# Reading the interface between a minibinder and lactoylglutathione lyase

Let's begin with the surface our binder covers on a bacterial lactoylglutathione lyase. An exposed helix offers alanines, leucines and threonines, with aspartates near one end, while an asparagine projects from a neighboring helix. Our 83-residue minibinder lays its helices 3 and 4 across this patch.

Here is the target: MRYLHTMVRVKDLDASLAFYTTLFGLEEIRRHENEKGRFTLVFLAARDDLDRARSEKAPCLELTYNWDTEDYSGGRNFGHLAYEVDDIYAICQKLMENGITINRPPRDGNMAFVRSPDGISIEILQKGSPLPAAEPWASMGNTGVW

And here is the starting binder: GITPREALDRFLARNPDADAEGMRRTLDEIERLAVGASPSLRRFTRYIAKIILVTDDPRIASAVLARLRRSARRDAERRRRQQ

A model of the two together, with the target as the first chain:
């Protein structure tokens, strides 16, 4: 058994691609349009996974965009996606400076939460040991639900 | 809400070394293509305008503006095919 991908549905593919690639730093590695089914699939991979994701199709995040407009809602049972990063302060700074809410800031230099444009919860974890506490993060309060 | 034109003007005022002419040409095309824009394109346009409004990174501003242009081109093409 081998893990391949998790799929999430997106209401606006272009907004999701701007978020996940331009802001969050994933890369699009594969795209699939199905005219009969009226959907687009986009497969994204983290930088450190690119070679494996391209050659072995895993691990990926799959975005499913249905061409006919739908409203999606979350439930209590789905938790979050998680990504490990080289510098949690740097990615949170980039996201915040570009208008993304930091729902749970990295007060301890180790963990943060943000949401996608569709409200998908994303955990961000510091690779290795937590970074030394630093402002504005150390005193930053939570915003919203994650 | 803020338009992409207003957001870009404020961005360029903060970033005098950015490619103002190139970015304005891109936005001119977007505005021409957006006549009759779908609800999806209108939502995406508002999303991009908010990013451009707050960013201090010319690479991010240029990248999201280019994404909006591609989206506007596809939207206009889809509208034309449905005639």
């Amino acid at each position: 058994m081998r893990y391949l991908h998790t799929m999430v549905r997106v209401k606006d593919l272009d907004a999701s691609l701007a978020f996940y690639t331009t802001l969050f730093g994933l890369e699009e590695i594969r795209r699939h349009e199905n005219e009969k089914g009226r959907f687009t699939l986009v497969f994204l991979a983290a930088r450190d996974d690119l070679d494996r994701a391209r050659s072995e199709k895993a691990p990926c995040l799959e975005l499913t965009y249905n061409w006919d407009t739908e409203d999606y809602s979350g439930g209590r049972n789905f938790g979050h996606l998680a990504y490990e990063v080289d510098d949690i302060y740097a990615i949170c700074q980039k996201l915040m400076e570009n208008g993304i809410t930091i729902n749970r800031p990295p007060r301890d230099g180790n963990m943060a939460f943000v949401r996608s444009p569709d409200g998908i919860s994303i955990e961000i974890l510091q690779k290795g040991s937590p970074l030394p506490a630093a402002e504005p993060w150390a005193s930053m309060g939570n915003t919203g639900v994650w | 809400g803020i338009t992409p034109r207003e957001a870009l003007d404020r961005f360029l005022a903060r970033n005098p070394d950015a490619d103002a002419e190139g970015m304005r040409r891109t936005l001119d095309e977007i505005e021409r293509l957006a006549v009759g824009a779908s609800p999806s394109l209108r939502r995406f346009t508002r999303y991009i305008a908010k990013i451009i409004l707050v960013t201090d990174d010319p690479r991010i501003a240029s990248a999201v503006l280019a994404r909006l242009r591609r989206s506007a081109r596809r939207d206009a093409e889809r509208r034309r095919r449905q005639q």

Every structure is a computer model, and every effect on binding is predicted from those models, not measured. We build each candidate from the best design so far and compare the two.

## 1. R67N

In binder helix 4, Arg67 rests against target Leu17 and Ala18 and hydrogen-bonds to Thr21 and Thr22. With asparagine here, the candidate underperforms in silico. Its pose is uncertain, but asparagine may be too short to span those partners.

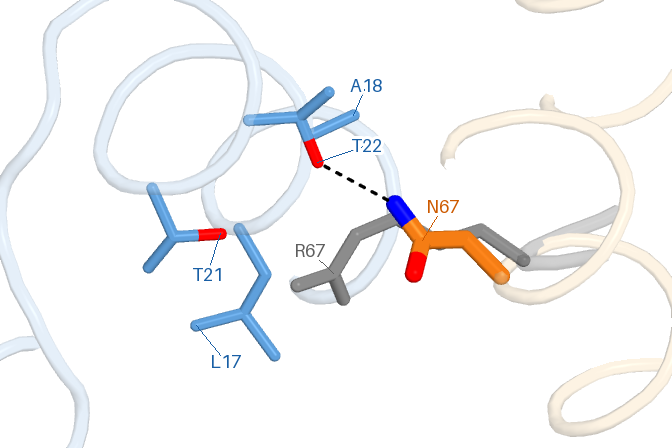
R67N, with the old side chain in gray, the new one in orange, and target Leu17, Ala18, Thr21 and Thr22 in blue. Throughout, dashed lines are the polar contacts of just the one model drawn; the description keeps to bonds found in a majority of the models.

## 2. R74F

Further along helix 4, Arg74 forms a salt bridge with target Asp14. Phenylalanine in its place is computed to be unfavorable. We have no reliable pose, though losing the charge pair is a plausible cause.

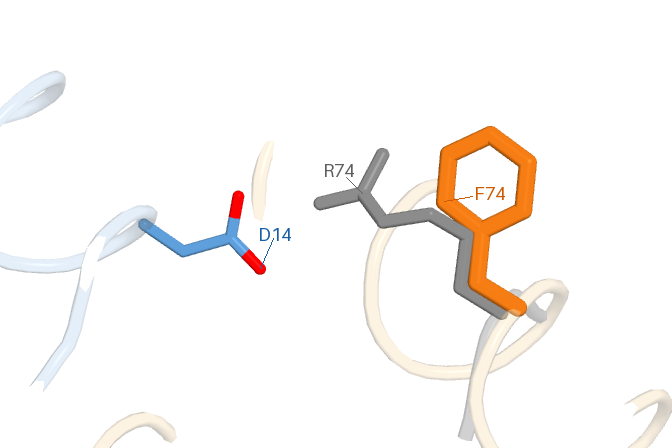
R74F beside target Asp14.

## 3. R67Q

Now glutamine replaces binder Arg67, which touches target Leu17, Ala18, Thr21 and Thr22. The computed result is essentially unchanged, and we keep arginine. Gln67 retains the Ala18 contact and the Thr22 hydrogen bond, while binder Ile60 picks up target Lys94. This suggests that a long polar side chain can serve here without a charge.

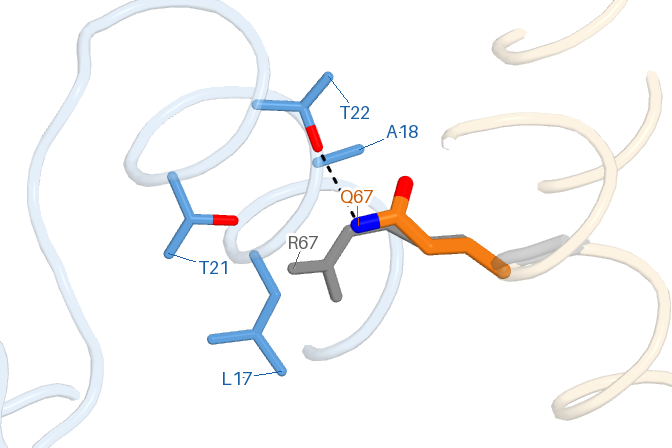
R67Q with target Leu17, Ala18, Thr21 and Thr22.

## 4. Y47T

Over on helix 3, Tyr47 lies against target Ala15 and Pro117. Swap in threonine, and the candidate underperforms badly in silico. The new contacts are uncertain, but a small side chain probably cannot fill the space the ring occupies.

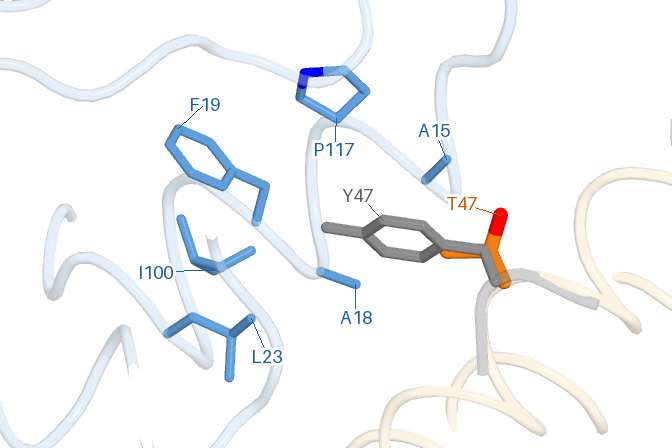
Y47T among target Ala15, Ala18, Phe19, Leu23, Ile100 and Pro117.

## 5. I48Q

Next door, binder Ile48 only grazes target Ala18. Glutamine here is computed to be strongly unfavorable, and no dependable pose emerges. So light a contact doesn't explain the result; perhaps isoleucine supports the binder's own helix packing.

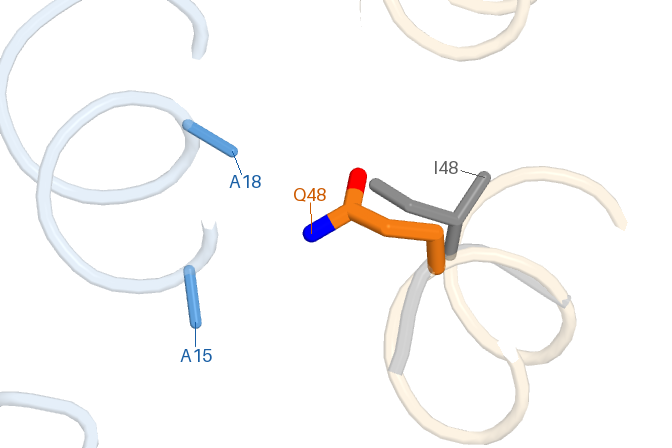
I48Q laid onto the earlier design's pose, near target Ala15 and Ala18.

## 6. I51N

Ile51, also in helix 3, brushes target Leu23 and Asn98. The asparagine candidate underperforms by a wide margin in silico. Without a trustworthy pose, we can only infer that a polar amide is costly beside the hydrophobic Leu23.

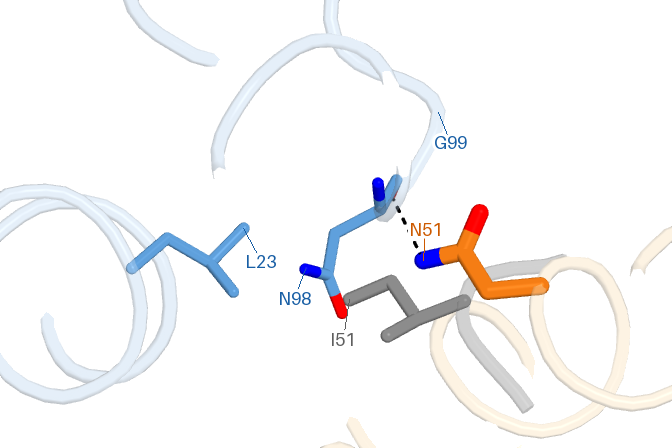
I51N with target Leu23, Asn98 and Gly99.

## 7. I60G

In helix 4, Ile60 nestles against target Leu23. Changing it to glycine is computed to be highly unfavorable. The model cannot place this candidate reliably; glycine likely both removes a hydrophobic contact and loosens the helix.

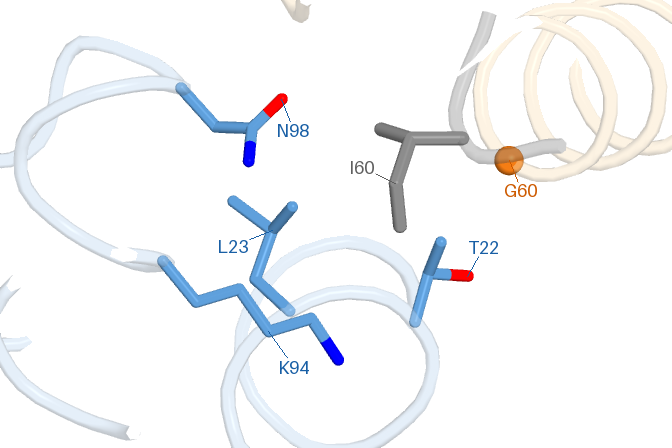
I60G overlaid on the earlier design's pose, with target Thr22, Leu23, Lys94 and Asn98.

## 8. F44R

Phe44 in helix 3 covers target Asp14 and Ala15. What about arginine? It underperforms in silico, leaving the pose unresolved. A nearby aspartate is apparently not enough to reward a positive charge, and the position may prefer nonpolar packing.

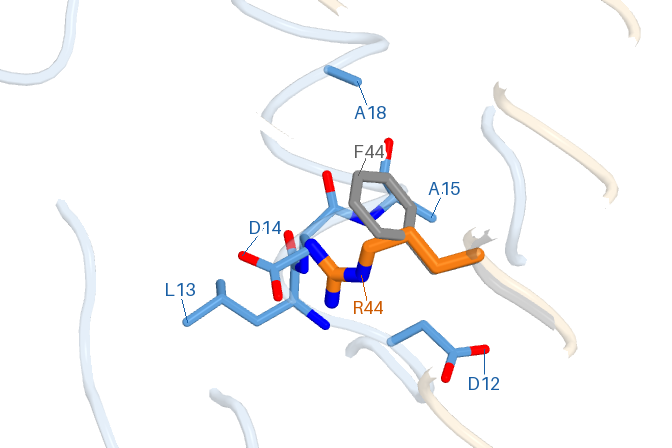
F44R laid onto the earlier design's pose, near target Asp12, Asp14 and Ala15.

## 9. R67A

Back at binder Arg67, alanine replaces the side chain that reaches target Leu17, Ala18, Thr21 and Thr22. The edit is computed to be unfavorable. The geometry is unclear, but alanine suits helices well, so lost reach is the likelier explanation.

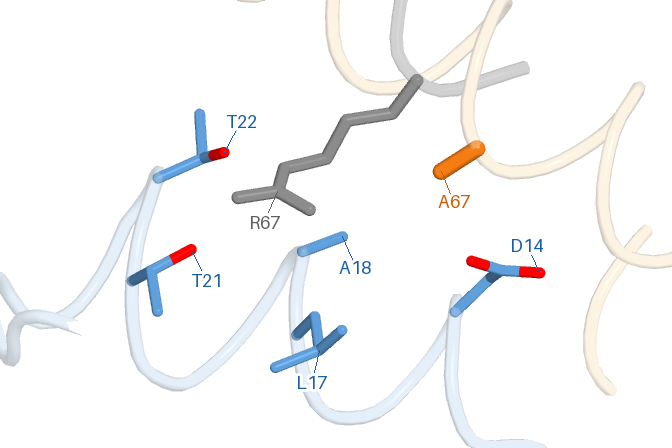
R67A with target Asp14, Leu17, Ala18, Thr21 and Thr22.

## 10. R67T

Threonine now takes the place of Arg67, facing that same stretch of target helix. This candidate underperforms severely in silico, with no well-defined pose. Threonine is short and also branches close to the backbone, which may add helix strain to the loss of reach.

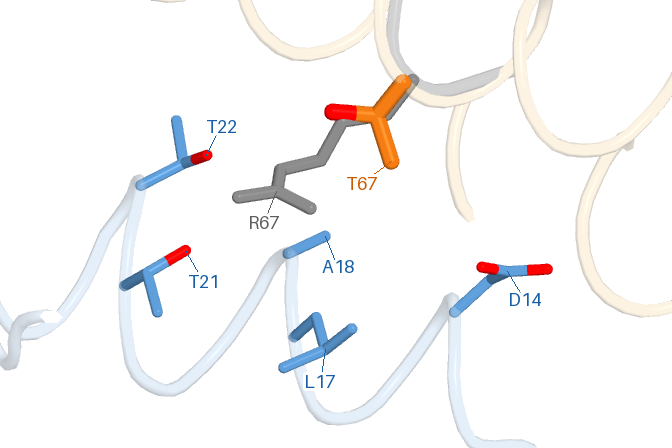
R67T opposite target Asp14, Leu17, Ala18, Thr21 and Thr22.

## 11. V64L

Val64, in helix 4, makes only glancing contact with target Thr22. With leucine, the candidate strongly outperforms in silico and becomes the best design so far. Leu64 sits firmly against Thr22, and binder Ile51 closes in on target Asn98. The extra carbon probably bridges a gap that valine leaves open.

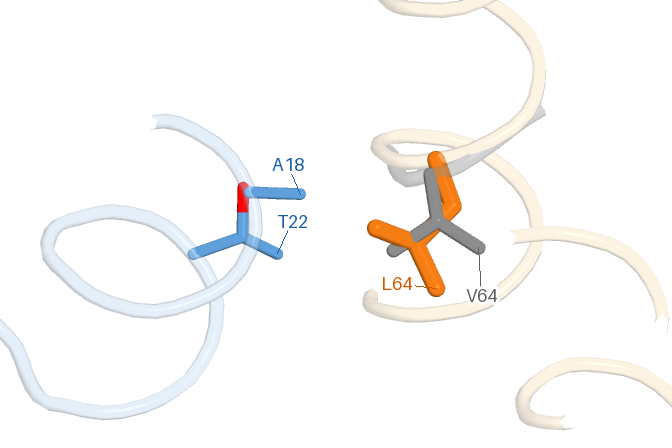
V64L beside target Ala18 and Thr22.

## 12. V54Y

At the end of helix 3, Val54 leans on target Asn98. Tyrosine here is computed to be very unfavorable. It keeps Asn98 and even adds target Gly99, so the contacts alone don't explain the loss. The ring may be too bulky for the binder to seat well.

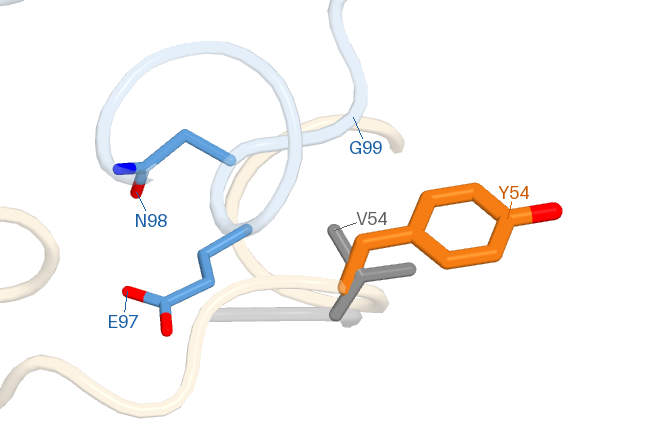
V54Y with target Glu97, Asn98 and Gly99.

## 13. T55N

In the loop that follows, binder Thr55 hydrogen-bonds to target Asn98. Asparagine in this position underperforms heavily in silico. We cannot trust its pose, but the bond may depend on exactly where threonine holds its hydroxyl.

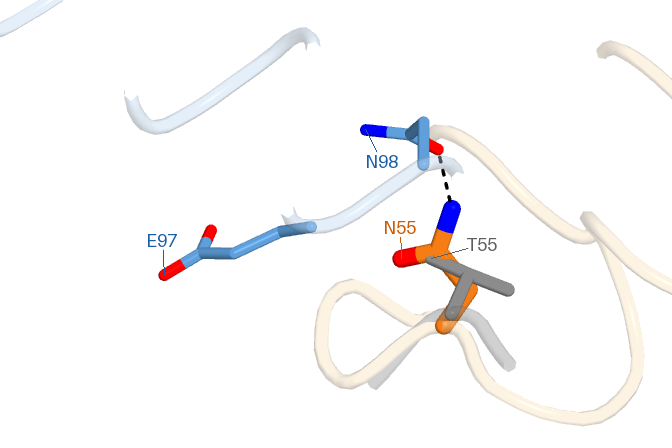
T55N near target Glu97 and Asn98.

## 14. A63E

Ala63 in helix 4 scarcely reaches target Thr22. Glutamate is computed to be favorable, so we carry it forward with Leu64. Glu63 both lies against Thr22 and hydrogen-bonds to it. Its length presumably brings an acceptor within range of the threonine hydroxyl.

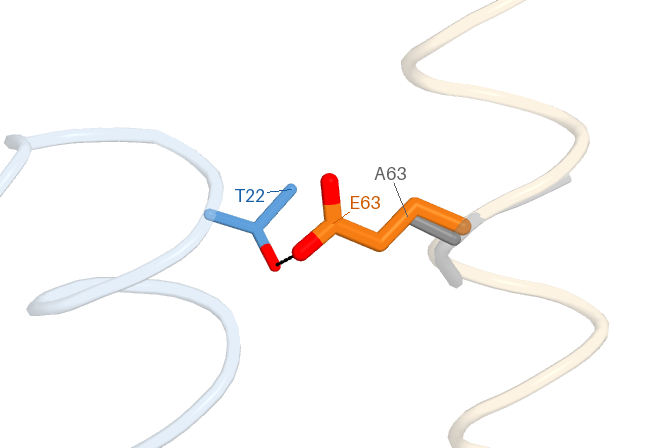
A63E beside target Thr22.

## 15. F44V

We return to binder Phe44, over target Asp14 and Ala15, and substitute valine. The candidate far outperforms the best design so far in silico and takes its place.

Val44 contacts target Asp12 and Asp14, and the interface shifts around it. Binder Ser40 and Arg43 gain hydrogen bonds to target Tyr65 and Thr69, respectively, and binder Tyr47 reaches target Ala18. Meanwhile, binder Ile51 eases off target Asn98, and binder Arg67 loses its bonds to target Thr21 and Thr22. A compact nonpolar residue may let helix 3 settle more snugly.

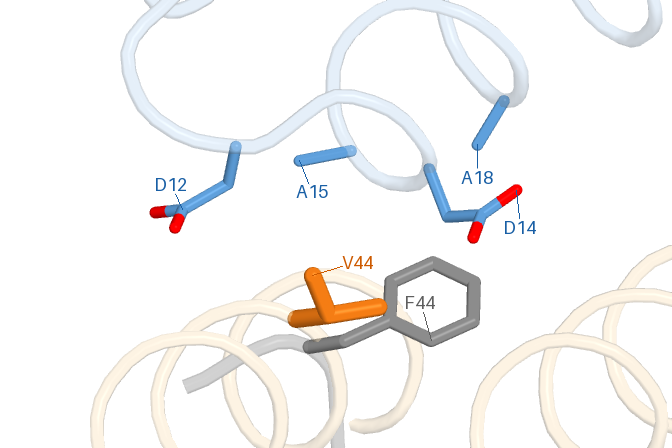
F44V with target Asp12, Asp14, Ala15 and Ala18.

## 16. R67G

Binder Arg67 now lies along target Asp14, Leu17 and Ala18, forming a salt bridge with Asp14 near the like-charged target Arg31. The glycine candidate underperforms in silico. Gly67 has no lasting target contact, and binder Arg43 loses its bond to target Thr69. Again reach seems to matter, and helix stability may too.

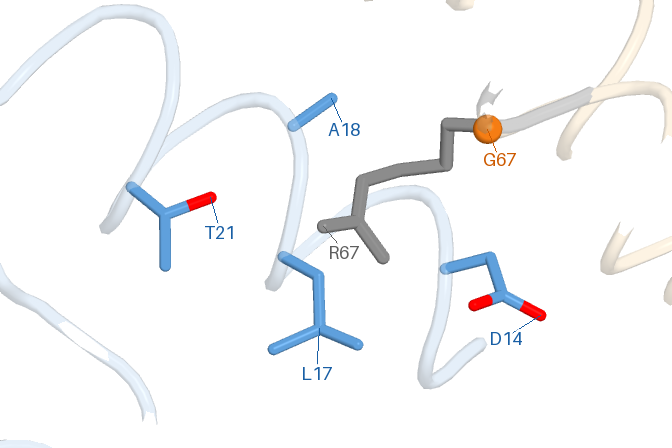
R67G with target Asp14, Leu17, Ala18 and Thr21.

## 17. R81A

Near the tip of helix 4, Arg81 makes a salt bridge with target Glu35. Alanine is computed to be roughly neutral, so arginine stays. Ala81 makes no steady contact, binder Arg43 loses target Thr69, and binder Arg74 moves from target Asp14 and Arg31 to pair with Glu33. The outlying bridge may be dispensable, or the rearrangement may compensate.

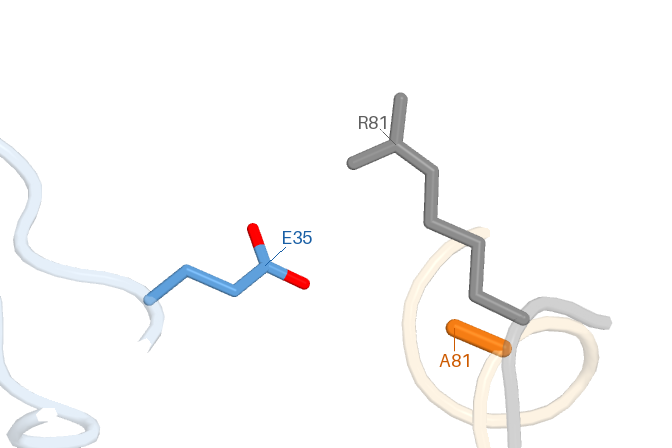
R81A beside target Glu35.

## 18. I60L

Binder Ile60 now touches both Thr22 and Leu23 on the target. Its isomer leucine greatly underperforms in silico. Leu60 keeps both partners and adds target Asn98; binder Arg67 regains its bond to target Thr21, while binder Arg43 loses target Thr69. These contacts offer no clear explanation, though isoleucine's particular shape may matter.

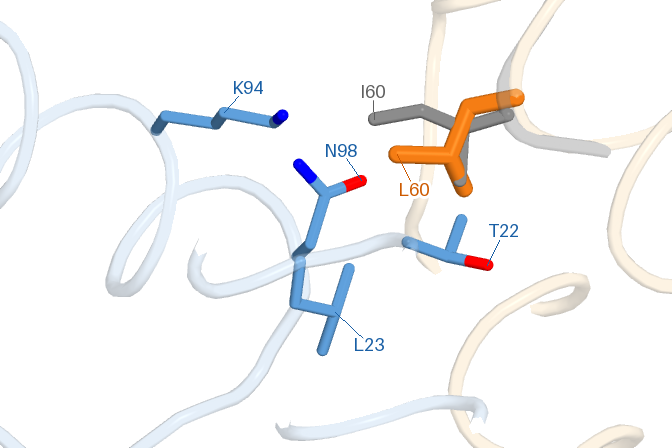
I60L among target Thr22, Leu23, Lys94 and Asn98.

## 19. V44E

Binder Val44 sits against target Asp12 and Asp14. Glutamate there is computed to be sharply unfavorable. Glu44 touches target Asp14 and Ala15, putting negative charges side by side. The hydrogen bonds to target Tyr65 and Thr69 disappear, binder Arg67 trades packing against target Asp14 for a bond to Thr21, and binder Ile51 regains target Asn98. Repulsion probably disturbs the seating that valine allows.

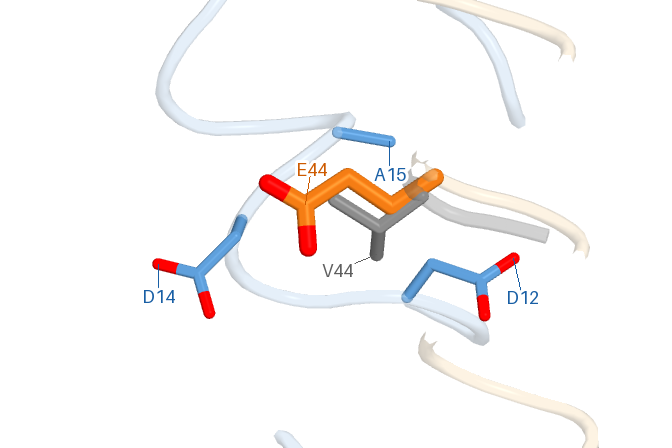
V44E with target Asp12, Asp14 and Ala15.

## What this target wants

The best design overall carries F44V/A63E/V64L. It far outperforms the start in silico, and its interface is predicted with confidence.

Here is its sequence: GITPREALDRFLARNPDADAEGMRRTLDEIERLAVGASPSLRRVTRYIAKIILVTDDPRIASELLARLRRSARRDAERRRRQQ

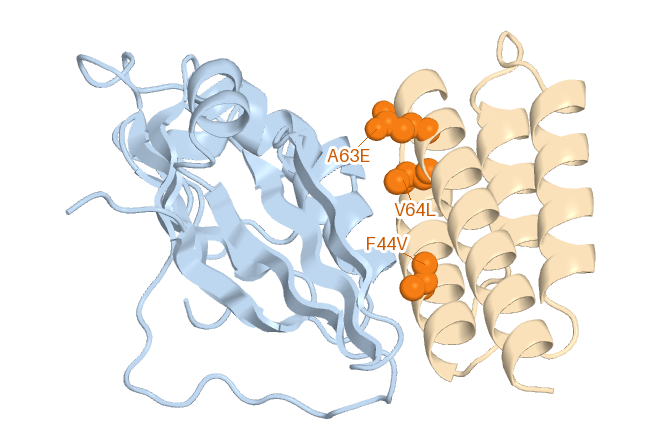
The whole final complex, with the target pale blue, the binder pale orange, and side chains that differ from the start as orange spheres.

So what do we take away? The predictions favor a closely fitted hydrophobic center over target Ala15, Ala18, Thr22 and Leu23. On the binder, that means an aromatic ring at 47, isoleucines at 48, 51 and 60, and leucine at 64. Beside the target's aspartates, position 44 does best with a small nonpolar side chain.

Around that center, the models favor polar groups with the reach to meet their partners: binder Thr55 for target Asn98, binder Glu63 for target Thr22, and a long side chain at 67, where glutamine matches arginine in the starting design. Binder Arg43 and Arg74 complement target Asp12 and Asp14, whereas the distant salt bridge from position 81 appears optional.

Finally, the predictions argue against either charge at binder position 44, a bulky ring at 54, short side chains at 67, and small or polar replacements in the hydrophobic center. Added contacts alone do not ensure better predicted binding; this surface seems to favor side chains whose length and shape fit the space available.